# Mutational analysis of a minibinder against an immunity protein 63 domain-containing protein

Target sequence, from Streptosporangiaceae: MSEARAATEKLHAELHGLGVTTAYEVGDDETISVWIGLVVRYRDGFYRWQEGPVKRRHLGTDPVGCAMRVARRYQELQADIPLWWDDLARELRGAPVQDYP

Starting 73-residue minibinder: DEKKLKLLQRLYNKEQLKLVDIFEKLDGDFWIDPEQEALAEALVSKKASRLWRKVKRKLKKVGKRVLKIIRNQ

Predicted structure:
Amino acid sequence: MSEARAATEKLHAELHGLGVTTAYEVGDDETISVWIGLVVRYRDGFYRWQEGPVKRRHLGTDPVGCAMRVARRYQELQADIPLWWDDLARELRGAPVQDYP
Amino acid sequence: DEKKLKLLQRLYNKEQLKLVDIFEKLDGDFWIDPEQEALAEALVSKKASRLWRKVKRKLKKVGKRVLKIIRNQ
């Protein structure tokens, strides 16, 4: 298992433990899609992500600390979602789907 | 619906990653570590701010297009 895959698996688990259940690992073994507009990439020993014009990183040996920072951003995005995202998210999340298993 | 939300997230973030990758290369490798978190906005360069405004406009257009795709499926 590569260093990147191990690091992303650990971060994914920590995010789910914090209730960020929208997070999933992308198939490139170094990327986690956390939320619409929030993507974490593992490179050069760091978890890296962007918050608007701000580039943030966190040591790959501390997935717990990284998950807390990323979850904080996730909460900020929940509070500051543009109106079109809010309408879309509400439609997809709250609308009944006839074929949902 | 979880499938549609995951598809939206995937499509949007795929386009977002393309724009962010360009942004990272043009603005250099300055990254905010946890100990600098309180200074993050002060450390953003004028060039990075201008570039981000362009990226934000494109991401709004991407989001609207992705929404149309999801609704038509």

The site spanned the target's strands and neighbouring helices. Binder helix 1 ran from a hydrophobic patch (target W84, L88 and L92) across target residues S33 to R41. The following binder loop paired with the strand carrying target K55 and R57, helix 2 faced target R69 and R72, and helix 3 reached target P53 and L88.

All structures and binding outcomes described here were computed, and none was tested experimentally. Each step mutated the current lead, initially the starting design, and was compared with it.

## Step 1: F30N

F30N left predicted binding essentially unchanged and was not kept. Both side chains at this binder loop position only grazed target K55, suggesting that the aromatic ring contributed little.

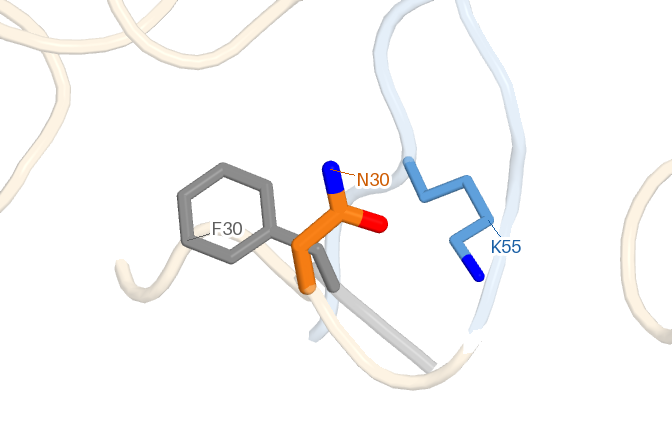
F30N beside target K55, with the old side chain in gray, the new one in orange and the target residue in blue. Here and below, any dashes link polar atoms that lie close in one sampled model; only those that persist from model to model count as bonds in the text.

## Step 2: I32Y

I32Y was predicted to impair binding severely and was discarded. In the binder loop, I32 had packed against target V54 and R56 and formed backbone hydrogen bonds with target K55 and R57. The variant could not be placed reliably on the target, so its contacts offered no explanation.

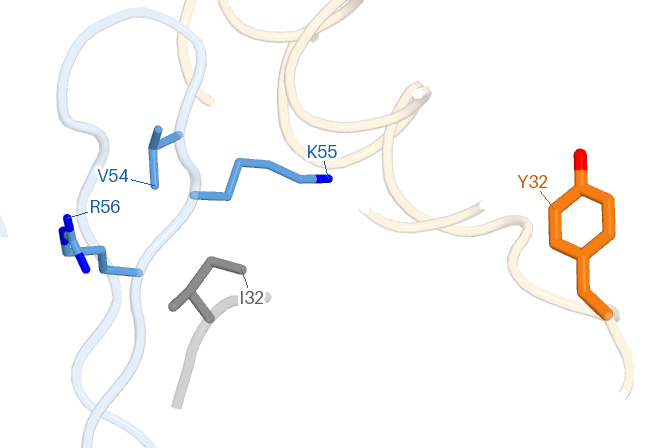
I32Y laid onto the earlier design's pose, with target V54, K55 and R56.

## Step 3: V20M/I32V

With V20M/I32V, computed binding went up sharply, and the variant became the current lead. Binder V32 preserved the packing and strand pairing of isoleucine and added a backbone hydrogen bond to target R69. In helix 1, M20 made only glancing contacts, as valine had, while binder L17 gained packing against target T31. A smaller β-branched residue may have let the loop settle more favorably, but neither mutation was isolated.

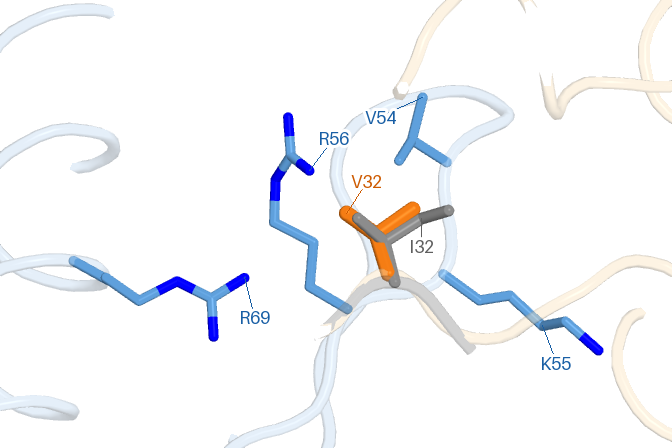
I32V with target V54, K55, R56 and R69.

## Step 4: M20V/V32A

The modelled interface deteriorated greatly with M20V/V32A, so M20 and V32 stayed. Binder A32 retained strand pairing but lost the packing on target V54 and R56 and the bond to R69, while binder V20 rested against target V39. Alanine may have been too small to support the loop, although removing methionine could also have mattered.

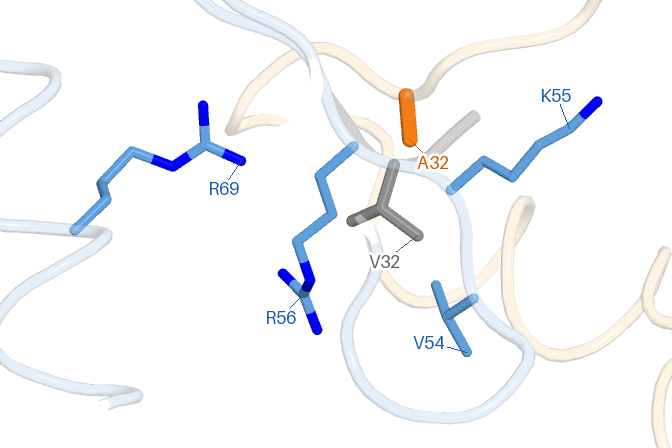
V32A alongside target V54, K55, R56 and R69.

## Step 5: Q9V/R71Y

Q9V/R71Y underperformed in silico and was dropped. In binder helix 1, Q9 had hydrogen-bonded to target T22 and S33; valine, lacking a polar group, kept only the packing on target W35 and I36. In helix 3, Y71 gave up the salt bridge to target E91, which binder K64 took over. That compensation pointed to the lost glutamine bonds as the likelier cost.

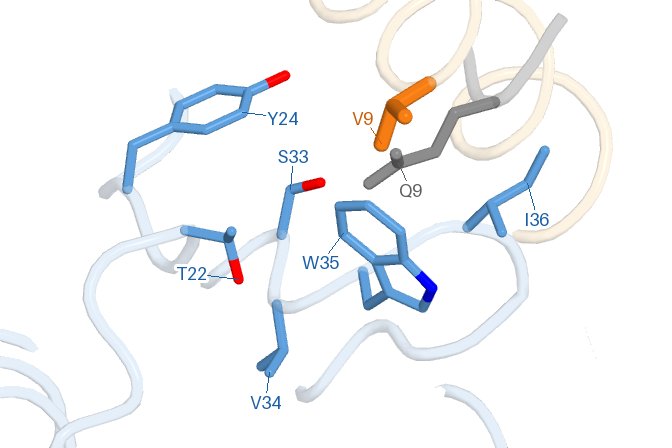
Q9V among target T22, Y24, S33, W35 and I36.

## Step 6: D1S

D1S was predicted to improve binding and was carried forward. The binder's N-terminal aspartate had made no persistent contact, and serine merely brushed target L92. These contacts did not account for the gain.

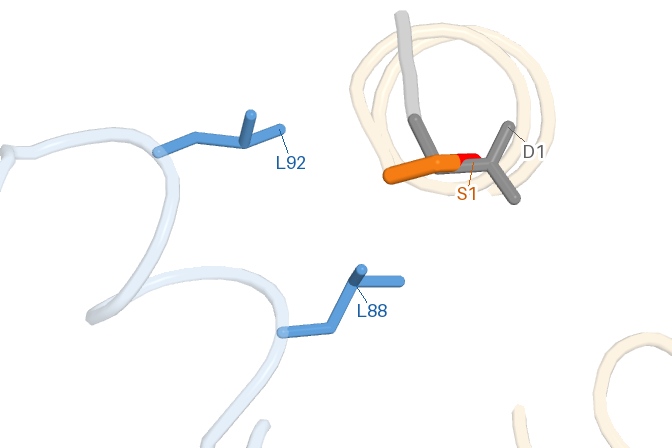
D1S with target L88 and L92.

## Step 7: Q16Y/F30N

Q16Y/F30N outperformed the current lead in silico, and both mutations were retained. In binder helix 1, Y16 kept the hydrogen bond to the backbone of target G37 and extended its packing to V39. Binder N30 now hydrogen-bonded to target K55, which also gained a salt bridge from binder D27. Because F30N alone had been neutral, the broader tyrosine surface was a plausible cause, although N30 may have helped in this new background.

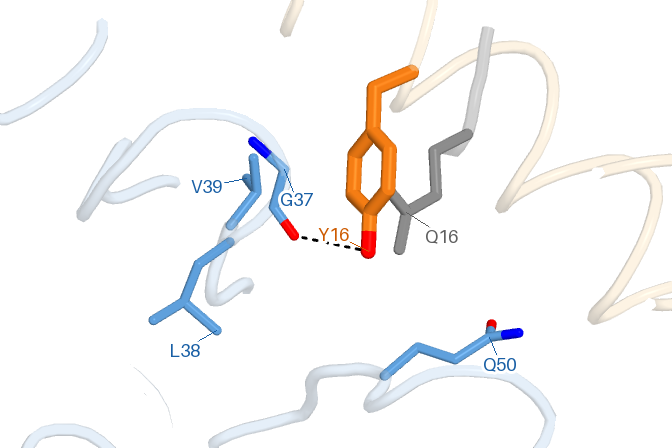
Q16Y near target G37, L38, V39 and Q50.

## Step 8: F23Y/E24D

Computed binding held steady with F23Y/E24D, and the pair was not adopted. Late in binder helix 1, Y23 kept the ring's packing and added a hydrogen bond to the backbone of target P53. The shorter D24 exchanged salt bridges with target R41 and R43 for one with K55, which lost its bond to binder N30. Gains and losses may have cancelled.

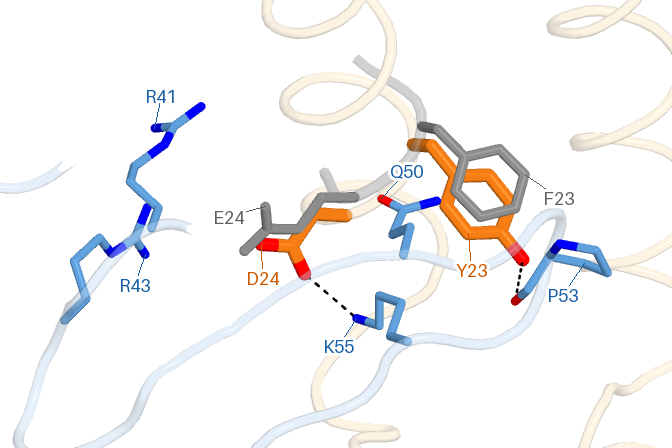
F23Y/E24D with target R41, R43, Q50, P53 and K55.

## Step 9: L8E/R71H

L8E/R71H made no appreciable difference to predicted binding and was set aside. In binder helix 1, L8 had packed against target I36, L88 and L92, whereas glutamate lay against W85. Binder H71 lost the helix 3 salt bridge to target E91. Neither the leucine packing nor that bridge appeared essential.

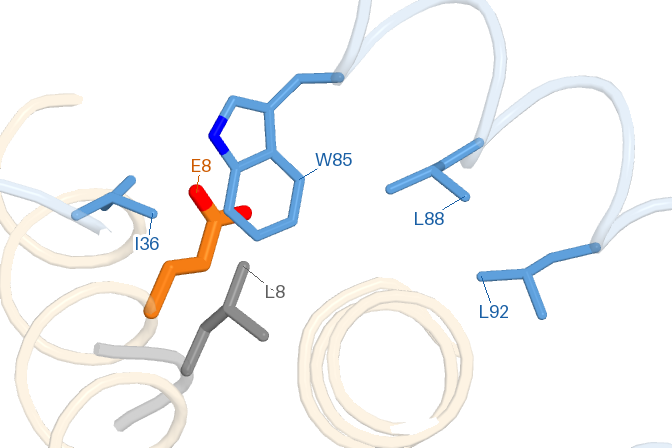
L8E beside target I36, W85, L88 and L92.

## Step 10: N13T/E24I

N13T/E24I performed on a par with the current lead in silico and did not replace it. In binder helix 1, T13 kept a hydrogen bond to target S33 and packing on V39, but lost asparagine's bonds to the backbone of target W35 and G37. Binder I24 still touched target K55 but could form no salt bridges. The threonine hydroxyl may have preserved enough polar contact.

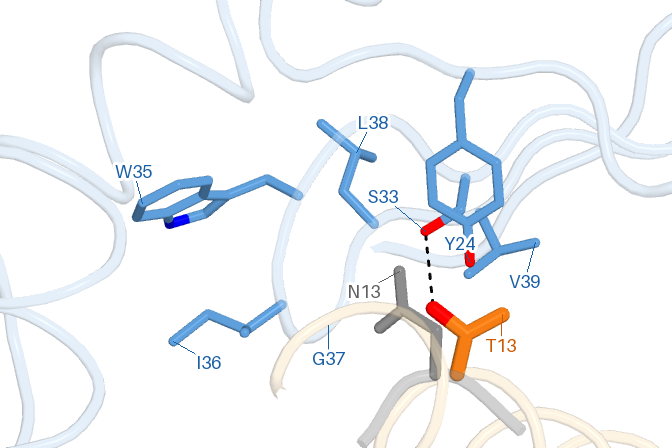
N13T among target S33, W35, G37 and V39.

## Step 11: L8D/E37W

L8D/E37W was predicted to diminish binding greatly and was rejected. In binder helix 2, E37 had formed salt bridges with target R56, R69 and R72. Tryptophan instead packed against target Q50, G52 and P53 in a shifted pose, while binder D8 kept contact only with target L92. Since an acid at position 8 had been tolerated in step 9, losing the charge partner of the arginine cluster seemed the likelier cause.

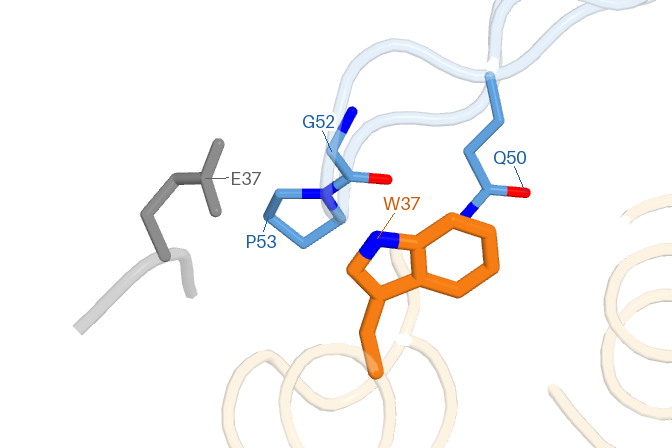
E37W with target Q50, G52 and P53, the old binder laid onto the new pose.

## Step 12: K4L/W31F

The modelled interface was of similar quality with K4L/W31F, so the current lead stood. Neither residue at position 4 of binder helix 1 engaged the target steadily. In the loop, F31 packed against target R48, K55, R56 and R57 just as tryptophan had, suggesting that a single ring could cover these long side chains.

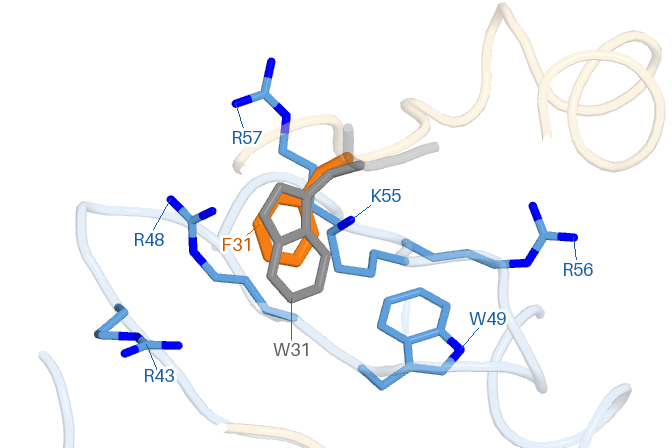
W31F against target R48, K55, R56 and R57.

## Step 13: M20S/W52T

Computed binding went down steeply with M20S/W52T, which was discarded. Binder M20 in helix 1 had packed against target Q50, and binder W52 in helix 3 against the target's G52–P53 turn. No dependable bound arrangement emerged for the variant. Small polar residues probably removed useful packing surface, but their separate effects were unresolved.

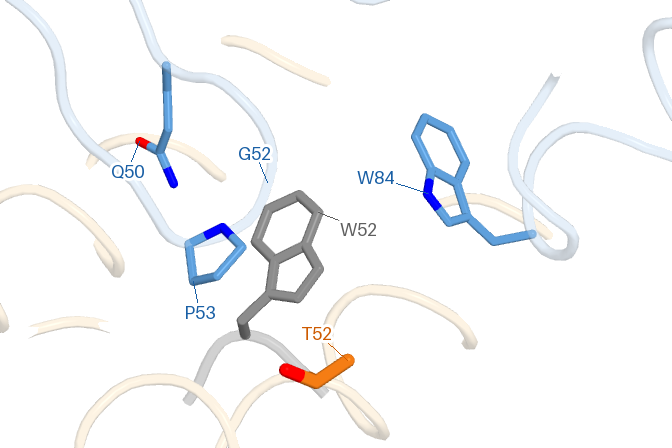
W52T laid onto the earlier design's pose, with target Q50, G52, P53 and W84.

## Step 14: L5F/L8A

L5F/L8A was predicted to boost binding and became the current lead. Early in binder helix 1, L5 had contacted target W35 and L92; phenylalanine reached across target W85, L88, A89, L92, V97 and Y100. Binder A8 largely withdrew from this patch, and binder Q9 gained a hydrogen bond to target Y100. The ring plausibly covered the hydrophobic surface more fully, with alanine making room, although neither mutation was tested alone.

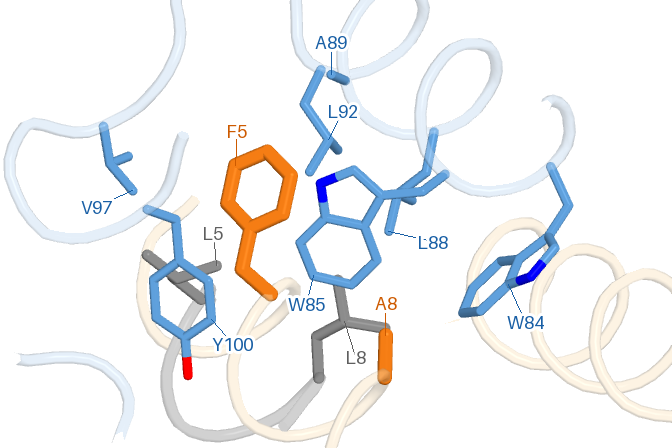
L5F/L8A with target W85, L88, A89, L92, V97 and Y100.

## Step 15: W31Y/E41D

W31Y/E41D had little effect on computed binding and was not retained. In the binder loop, Y31 reproduced the packing of tryptophan, again suggesting tolerance for different aromatic residues. In helix 2, D41 gained a salt bridge to target R56, while elsewhere binder Q9 lost its bond to target Y100.

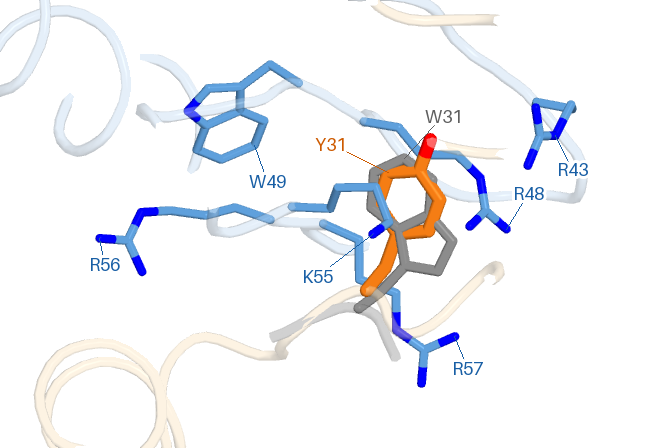
W31Y beside target R48, K55, R56 and R57.

## Step 16: N13V

N13V underperformed by a wide margin in silico, and asparagine was kept. Binder N13 had hydrogen-bonded to target S33 and the backbone of W35 and G37, whereas valine only skimmed the surface. Similarly shaped threonine had been tolerated in step 10, so this helix 1 position appeared to need a hydrogen-bonding group.

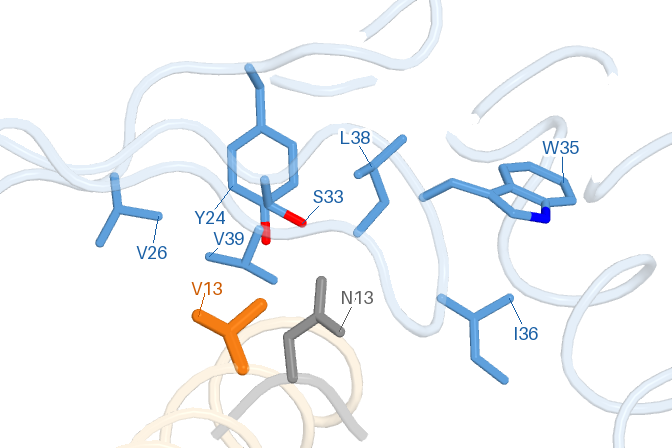
N13V near target Y24, V26, S33, W35 and V39.

## Step 17: Y12K

With Y12K, the modelled interface deteriorated markedly, and the mutation was dropped. In binder helix 1, lysine still touched target I36 and W84 but no longer G37. A flexible, charged side chain was probably a poor substitute for a flat ring on this nonpolar surface.

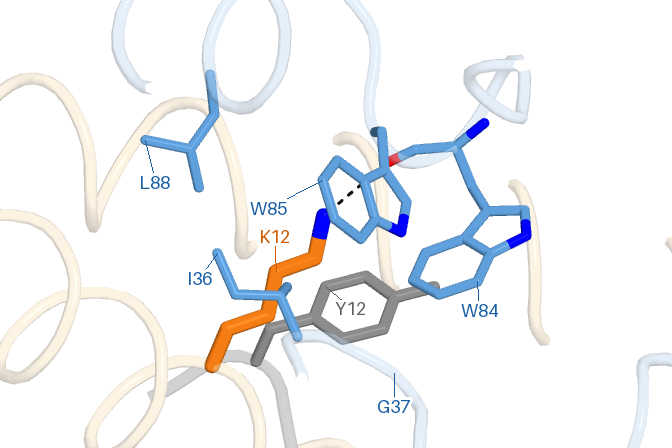
Y12K among target I36, G37, W84, W85 and L88.

## Step 18: V32W

Predicted binding stayed about level with V32W, which was not adopted. Binder W32 maintained the loop's backbone pairing with target K55 and R57 but lost the packing on V54. Tolerance of so large a residue, albeit in a different background, argued against bulk alone explaining the I32Y result.

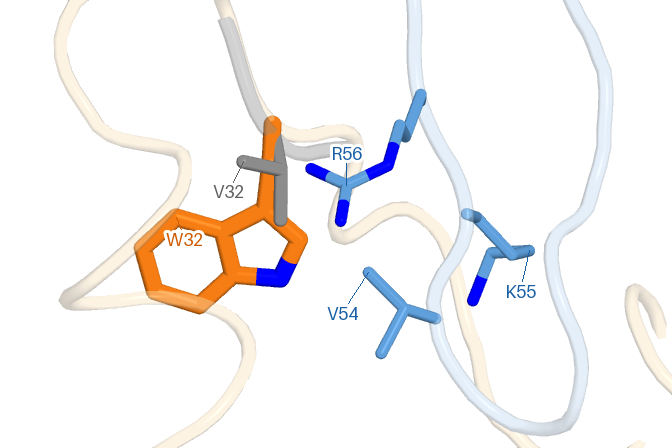
V32W alongside target V54, K55 and R56.

## Step 19: Q9R

Q9R roughly matched the current lead in silico, and glutamine remained. In binder helix 1, arginine preserved the hydrogen bonds to target T22 and S33 and reached W85, but lacked the bond to target Y100. Together with step 5, this suggested a preference for a long hydrogen-bond donor.

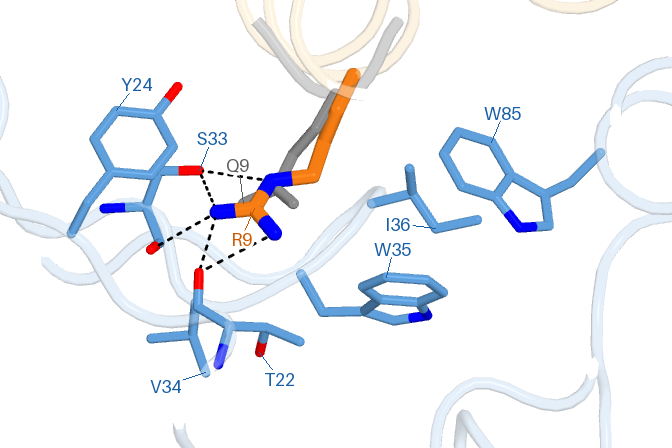
Q9R with target T22, Y24, S33, W35, I36 and W85.

## Final design

The best design overall came from step 14. It carried D1S/L5F/L8A/Q16Y/V20M/F30N/I32V, had a confidently predicted interface and far outperformed the starting design in silico.

Final sequence: SEKKFKLAQRLYNKEYLKLMDIFEKLDGDNWVDPEQEALAEALVSKKASRLWRKVKRKLKKVGKRVLKIIRNQ

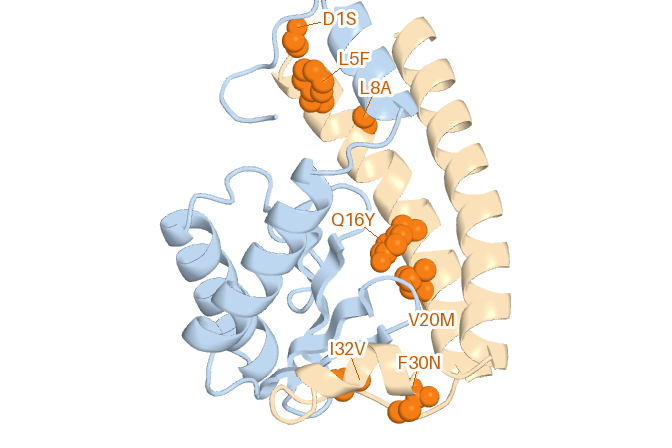
The final complex, with the target in pale blue, the binder in pale orange and side chains that differ from the start as orange spheres.

## What the predictions favored

Along binder helix 1, the predictions favored aromatic residues over the target's nonpolar surfaces: F5, paired with a small residue at 8, on the patch around target L88 and L92; Y12 against target I36 and W84; and Y16 over target G37 and V39. Between them, binder positions 9 (glutamine or arginine) and 13 (asparagine or threonine) fared best with side chains able to hydrogen-bond to target S33.

On the basic part of the site, the favored binders paired their loop backbone with target K55 and R57, with an aromatic residue at 31 and valine at 32, where tryptophan was also tolerated. They kept E37 facing the target's arginine cluster, and M20 and W52 against the target's Q50–P53 segment. Binder positions 4, 24, 41 and 71 appeared more permissive.

The clearest changes to avoid were valine at binder position 13, lysine at 12 and tyrosine at 32. On the less certain evidence of paired mutations, the predictions also disfavored valine at 9, alanine at 32, tryptophan in place of the acid at 37, and small polar residues at 20 and 52.